Side-chain replacements in a minibinder against NusA

The starting design was a helical, 90-residue minibinder modeled against the bacterial transcription termination/antitermination protein NusA.

Target sequence: MVVQAISREAGSRTKIAVYSNDENVDPIGACVGPKGARVAAVVDELKGEKIDIIKYSSDPIQFVAEALSPADVISVQMKEDGKSCTVIVPDDQLSLAIGKEGQNARLAAKLTGFKIDIRPESQGL

Starting binder sequence: GPPTPEELYARAIRESPDKTRDEIDAMFMRVAVAVMLIASRLGLSERESRVLRNALYRAIPKMSERELKAEVARLRAMSKEEVRRYIRSQ

Structure prediction before any mutation:
Amino acid sequence: MVVQAISREAGSRTKIAVYSNDENVDPIGACVGPKGARVAAVVDELKGEKIDIIKYSSDPIQFVAEALSPADVISVQMKEDGKSCTVIVPDDQLSLAIGKEGQNARLAAKLTGFKIDIRPESQGL
Amino acid sequence: GPPTPEELYARAIRESPDKTRDEIDAMFMRVAVAVMLIASRLGLSERESRVLRNALYRAIPKMSERELKAEVARLRAMSKEEVRRYIRSQ
């Protein structure tokens, strides 16, 4: 398991994108499951921060969707500039996807390198 | 170009028959977190962060987890000039 990217707001929240090229290994489980106890101890040294472990994907659509965890993503549409995207979420998850003071969306944008515009399903593309 | 984290991980697995995968995973996470913290504190460039990270990843087969933790603690206490000197020596 390797770390592909990290985004952090000091003292508050950190997102860590993890990957394994072994198809039989769950990279998130290697960090938080019974087999991930040593990794979890390292992550716990970021005392007082909320830690999101995110599955990295080389597919930018899938990576953006994962980065907005814990919100459920309905769709991601990459814009023509290749640097920004529109993300559709359920109406009742808009606040979760954005996060308090926009933190979740901001950390997902830093993690993925994309500008992220989040819209509720009712206000679609 | 410079080696990727995946390439250095595969090398660490190959060169560390004395370490479990769980130990190597923890050491890789420790390096990733440490470099992120150092870069944030000191304003390191992406290139400086990559060089520091790769230097530590290359050293993993030659270190115990305890030795790596001590090295990371030393680096985290360094000034920007000390870290840049460390990077240049790699």

The binder's second helix lay across a hydrophobic patch, with Met29 reaching the target's Met1, Val3, Ile16, Val39, Val42 and Val43. Its first helix sat against the target's N-terminal residues and Tyr19, while salt bridges to the target's Arg38 and Glu45 lined the edge. All structures here were modeled, so every effect on binding is a prediction, not a measurement. Each round altered the parent, meaning the best binder so far, and was judged against it.

1. Val33Ser changed a second-helix residue that rested on the target's Leu46. The variant underperformed badly in silico, and no reliable complex emerged. A small hydroxyl side chain probably made a poor partner for this nonpolar surface.

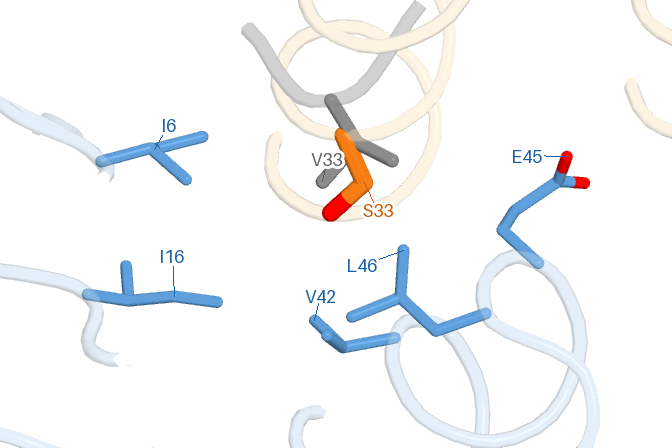
Val33Ser near the target's Val42 and Leu46, with the old side chain gray, the new one orange and target residues blue. Each close-up shows one of several predicted models, with close polar atoms joined by dashes; a bond that most other predictions lack is treated as absent in the text.

2. Glu6Arg reversed a charge in the first helix, where glutamate had touched the target's Val2 and Tyr19 and hydrogen-bonded to its Gln4. The result was a predicted gain, and this design became the parent. Arginine retained Gln4 and Tyr19 but left Val2. Shedding a negative charge may have helped, though the contacts alone did not explain the gain.

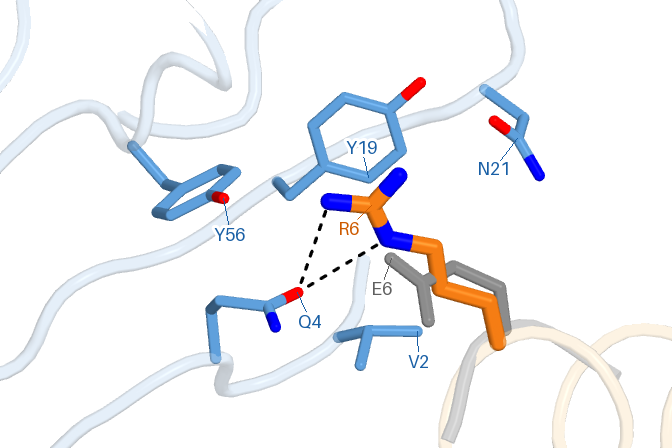
Glu6Arg beside the target's Val2, Gln4 and Tyr19.

3. Arg6Lys exchanged the arginine that met the target's Gln4 and Tyr19 for another basic residue. The calculation strongly disfavored it. Lysine kept Tyr19 without the Gln4 hydrogen bond, and binder Ala26 lost the target's Val39. Positive charge alone was apparently insufficient here.

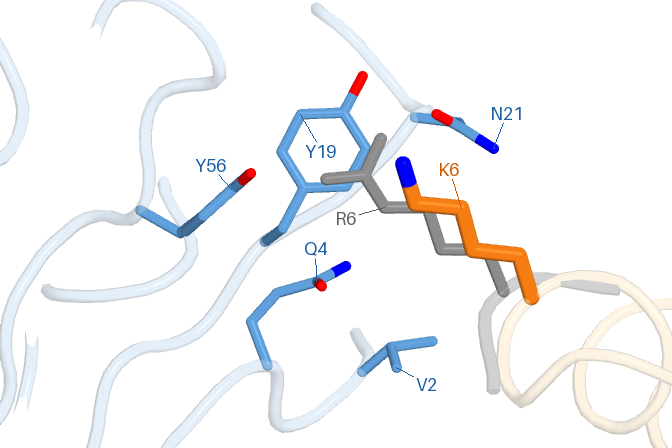
Arg6Lys with the target's Gln4 and Tyr19.

4. Ala26Arg enlarged a second-helix residue tucked against the target's Arg38 and Val39. A large predicted loss followed. The new arginine lay on the target's Ala37 and Arg38, and although binder Asp25 gained a salt bridge to Arg38, Met29 lost the target's Val39 and Val43. The bulk probably disturbed the central packing.

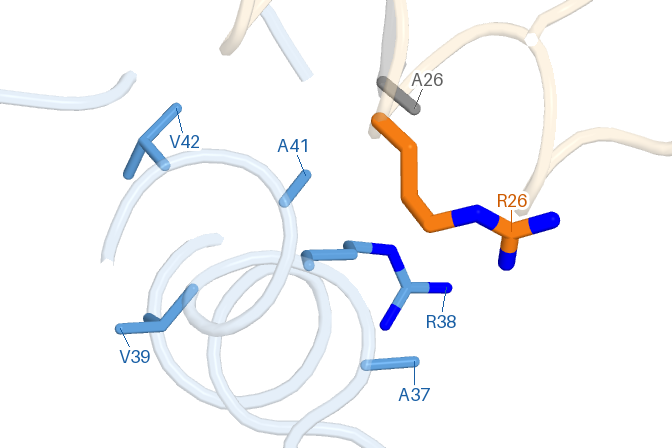
Ala26Arg near the target's Ala37, Arg38 and Val39.

5. Asp25Glu lengthened a second-helix residue that touched the target's Met1 and hydrogen-bonded to its backbone. This design was predicted to bind much worse, and its placement was uncertain. Since the charge was unchanged, the hydrogen bond may have depended on aspartate's shorter reach.

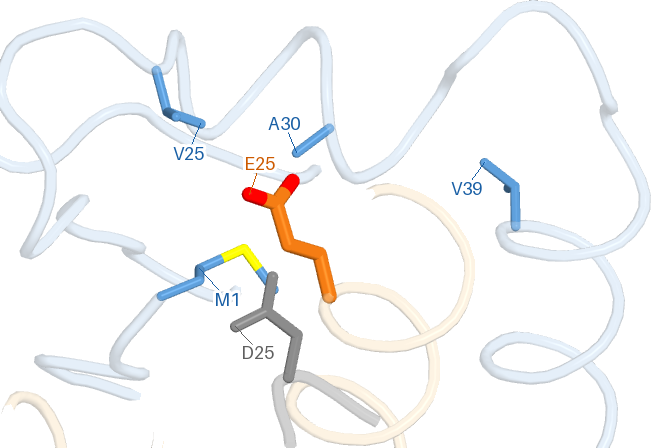
Asp25Glu beside the target's Met1.

6. Ala26Met put a long, nonpolar side chain where alanine met the target's Arg38 and Val39. It underperformed in silico. Methionine touched the target's Arg38 and Val42 but not Val39, and binder Glu23 came away from Arg38. The loss was milder than with arginine, but again suggested limited room.

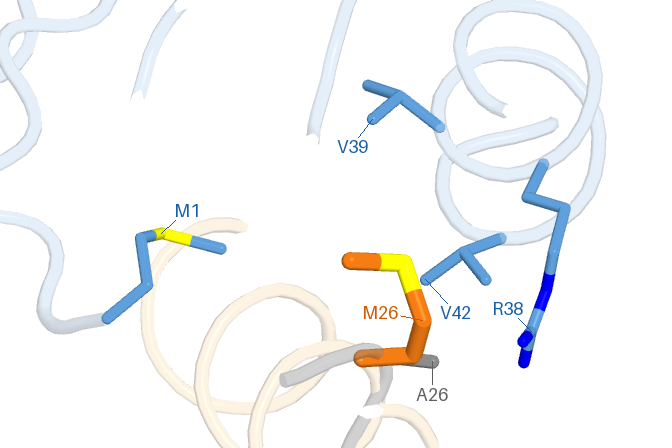
Ala26Met among the target's Arg38, Val39 and Val42.

7. Arg30Tyr replaced a second-helix residue that lay over the target's Val42 and formed a salt bridge with its Glu45. The predicted loss was large. Tyrosine touched the target's Ala41 and hydrogen-bonded to Glu45, which also paired with binder Arg76, but binder Ala26 and Met29 lost the target's Val39 and Ile16, respectively. The new edge contacts seemingly could not make up for poorer central packing.

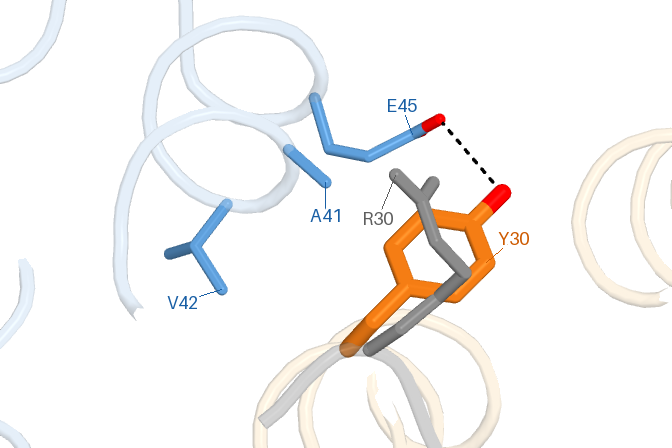
Arg30Tyr with the target's Ala41, Val42 and Glu45.

8. Arg6Ser, Asp22Asn and Glu65Phe came together. Binder Arg6 had met the target's Gln4 and Tyr19, while binder Asp22 and Glu65 both formed salt bridges with its Arg38. The combination was strongly disfavored by the calculation and gave no dependable pose. Neutralizing those partners of Arg38 was a plausible cause, inseparable from the change at position 6.

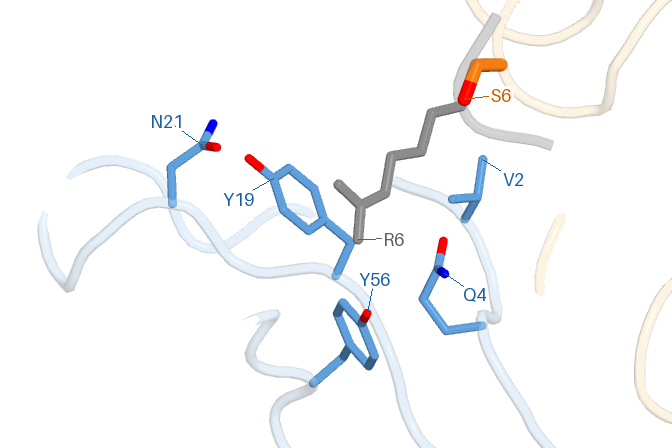
Arg6Ser near the target's Gln4 and Tyr19.

9. Ala26Asp, Arg30Tyr and Leu37Lys altered second-helix residues that had touched, in turn, the target's Arg38 and Val39, its Val42 and Glu45, and its Leu46. The variant was predicted to bind far worse. Asp26 and Lys37 formed salt bridges with the target's Arg38 and Glu45, respectively, while Tyr30 only grazed Glu45. Extra ion pairs did not rescue a design carrying Arg30Tyr, already costly alone.

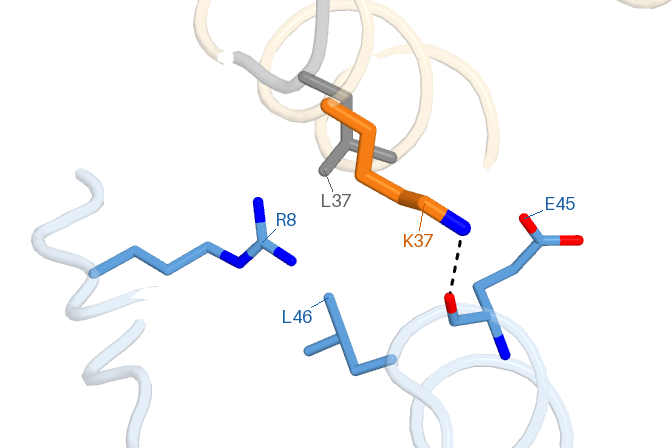
Leu37Lys beside the target's Glu45 and Leu46.

10. Glu23Gln, Asp25Leu and Ala26Ser changed neighbors on the second helix. Glu23 had touched the target's Arg38, Asp25 its Met1, and Ala26 its Arg38 and Val39. Together they brought a large predicted loss, with no trustworthy complex. Leucine could not supply aspartate's hydrogen bond, though the other replacements may also have contributed.

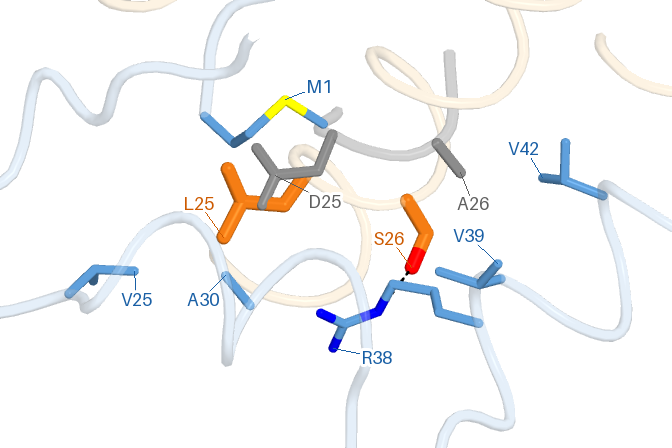
Asp25Leu and Ala26Ser near the target's Met1, Arg38 and Val39.

11. Asp25Lys reversed the charge of the residue hydrogen-bonded to the target's Met1 backbone. It underperformed severely in silico and could not be placed with confidence. Taken with the glutamate result, this suggested a need for a short hydrogen-bond acceptor.

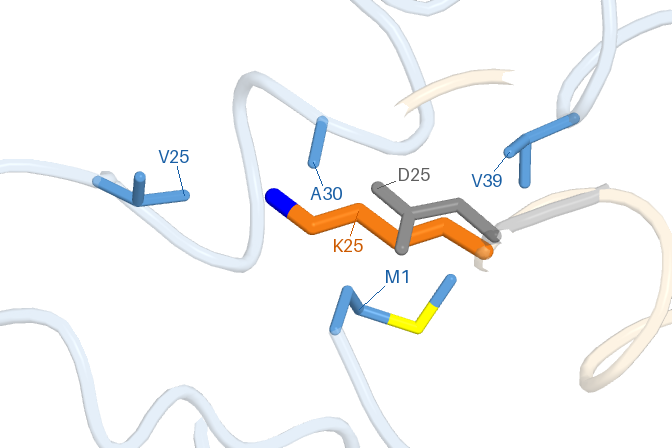
Asp25Lys overlaid on the parent's pose, beside the target's Met1.

12. Ala32Val, Leu37Ile and Lys69Arg were combined. Ala32 had rested on the target's Val3 and Leu37 on its Leu46, while Lys69, in the fourth helix, just brushed its Glu45. The calculation strongly disfavored the set, leaving the binding mode unresolved. Beta-branched side chains may have crowded or strained the second helix, but no replacement was tested alone.

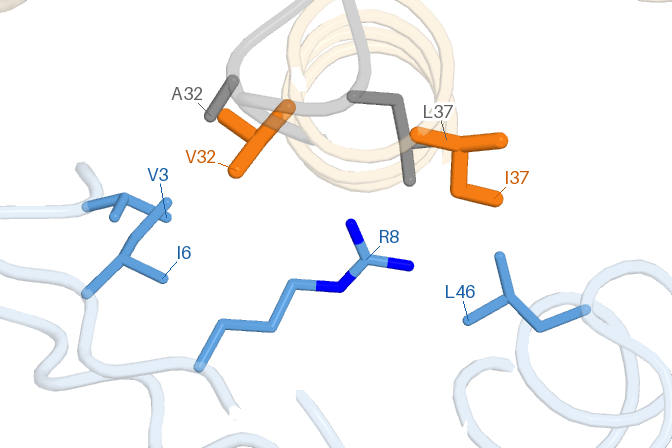
Ala32Val and Leu37Ile with the target's Val3 and Leu46.

13. Arg6His, Met29Tyr and Lys69Ser changed the residue on the target's Gln4 and Tyr19, the one central to its hydrophobic patch, and the one skimming its Glu45. Predicted binding was much worse, and no convincing pose appeared. A rigid tyrosine might not fit where flexible methionine had, although the blame could not be assigned.

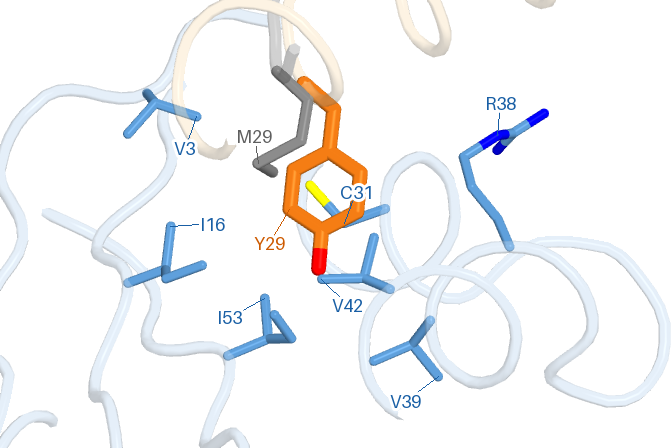
Met29Tyr among the target's Val3, Ile16, Val39 and Val42.

14. Tyr9Leu replaced a first-helix residue that lay on the target's Met1 and Val2 and hydrogen-bonded to the Met1 backbone. This produced a large predicted loss. Leucine still touched both but could not make the hydrogen bond, and binder Arg21 lost its salt bridge to the target's Asp22. Nonpolar contact alone was apparently not enough.

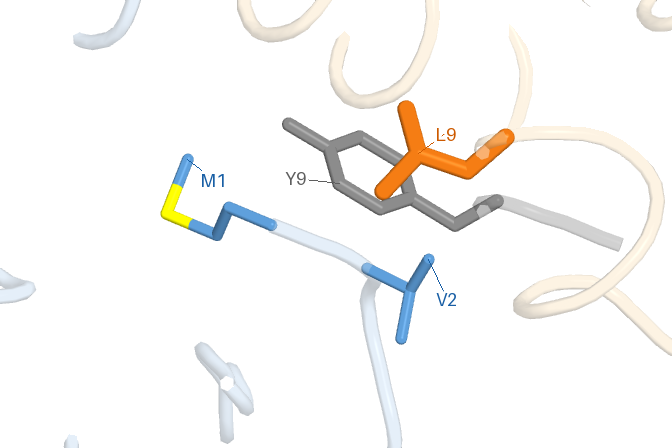
Tyr9Leu against the target's Met1 and Val2.

15. Tyr9Phe and Asp25Ser changed the residues hydrogen-bonded to the target's Met1, and Met36His changed one lying on its Ile6 and Arg8. The design underperformed by a wide margin in silico. His36 kept methionine's partners, but Phe9 held only the target's Val2, and Ser25 scarcely reached Met1. Losing the grip on the target's N-terminus was a likely, though not isolated, cause.

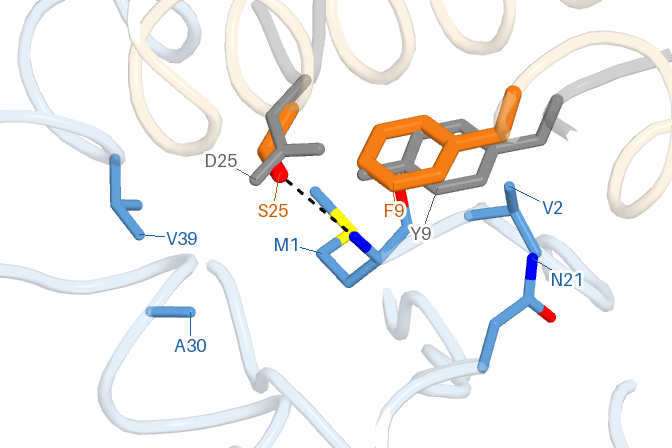
Tyr9Phe and Asp25Ser near the target's Met1 and Val2.

16. Tyr9Phe was next joined by Arg21Met and Glu65Thr. Tyr9 had engaged the target's Met1 and Val2, Arg21 its Asp22 and Val25, and Glu65 its Arg38. The predicted loss was again large, with no reliable placement. Each replacement removed a group that had made a hydrogen bond or salt bridge, so any could have mattered.

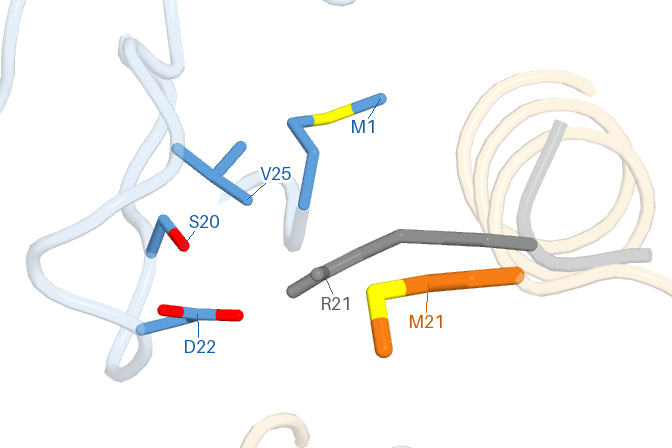
Arg21Met overlaid on the parent's pose, near the target's Asp22 and Val25.

17. Asp25Gly, Leu37Tyr and Glu65Lys altered the binder's contacts with the target's Met1, Leu46 and Arg38, respectively. The variant was predicted to bind far worse, and its pose was doubtful. Glycine offered no side chain to Met1, and lysine may have repelled Arg38, but their effects and tyrosine's could not be separated.

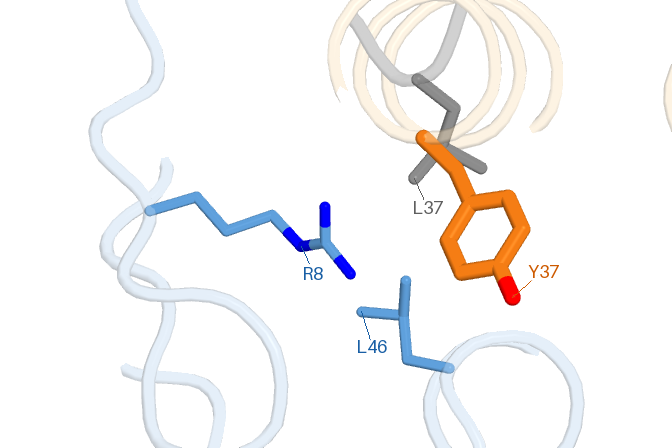
Leu37Tyr beside the target's Arg8 and Leu46.

18. Asp22Thr, Ala26Lys and Arg30Lys changed second-helix residues. Binder Asp22 had paired with the target's Arg38, Ala26 had touched its Arg38 and Val39, and Arg30 its Val42 and Glu45. The calculation heavily disfavored them and found no credible complex. Lysine at 26 fitted the pattern of long side chains faring poorly there, without being isolated as the cause.

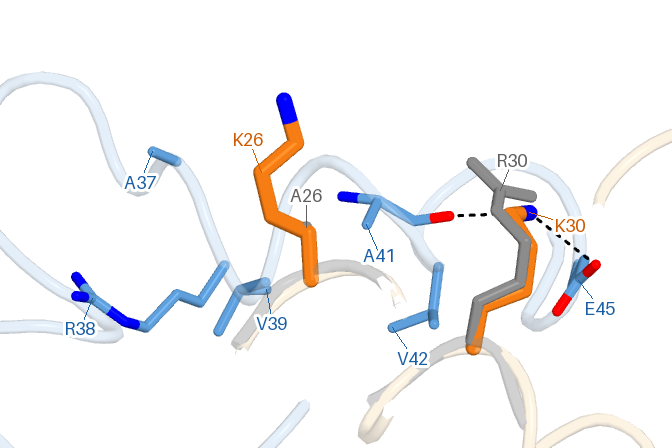
Ala26Lys and Arg30Lys near the target's Arg38, Val39, Val42 and Glu45.

19. Arg6Leu, Glu23Asp and Val33Ile were made together. Arg6 had met the target's Gln4 and Tyr19, Glu23 its Arg38, and Val33 its Leu46. This design outperformed the parent in silico and took its place. Leu6 lay on the target's Val2 and Tyr19 without the Gln4 hydrogen bond, Asp23 formed a salt bridge with its Arg38, and Ile33 reached its Val43 as well as Leu46. Fuller nonpolar packing and the ion pair may each have helped, but none could be credited alone.

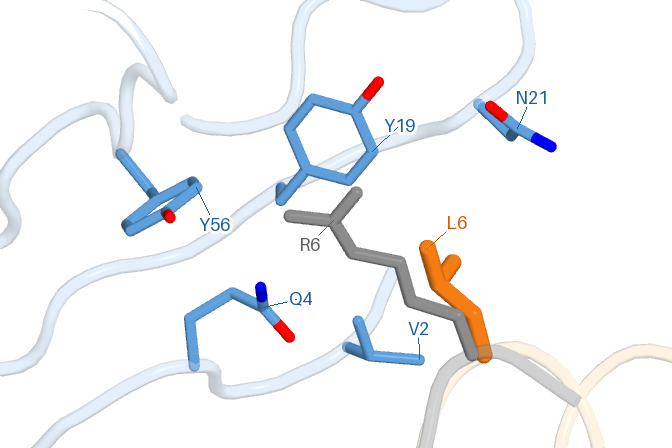
Arg6Leu with the target's Val2, Gln4 and Tyr19.

The design from round 19 was the best overall, differing from the start by Glu6Leu, Glu23Asp and Val33Ile. It was predicted to bind far better than the starting design, and its interface was modeled with confidence.

Final binder sequence: GPPTPLELYARAIRESPDKTRDDIDAMFMRVAIAVMLIASRLGLSERESRVLRNALYRAIPKMSERELKAEVARLRAMSKEEVRRYIRSQ

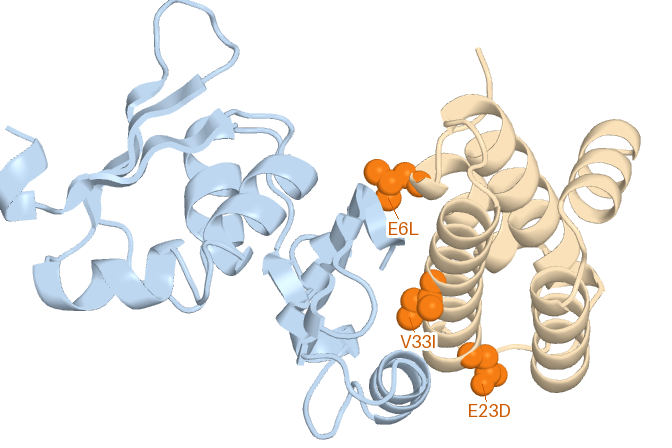
The final complex, with the target pale blue, the binder pale orange and side chains that differ from the start as orange spheres.

For this target, the predictions favored a nonpolar helix face built around binder Met29, with valine or isoleucine at 33 against the target's Leu46 and a small alanine at 26 against its Arg38 and Val39. Binder Ala32, Met36 and Leu37 completed that face, though they were only varied in combinations. At the target's N-terminus, the calculations favored Tyr9 and Asp25, both hydrogen-bonded to the Met1 backbone. At the edge, the best design set Arg30 against the target's Glu45, and acidic residues at 23 and 65 against its Arg38. Binder position 6, beside the target's Tyr19, accommodated arginine or, in combination, leucine, so a hydrogen bond there appeared dispensable.

The predictions argued against lysine at 6, leucine at 9, longer side chains at 25, bulk at 26, tyrosine at 30 and serine at 33. New salt bridges did not compensate in designs that lost the central packing or the hold on the target's Met1.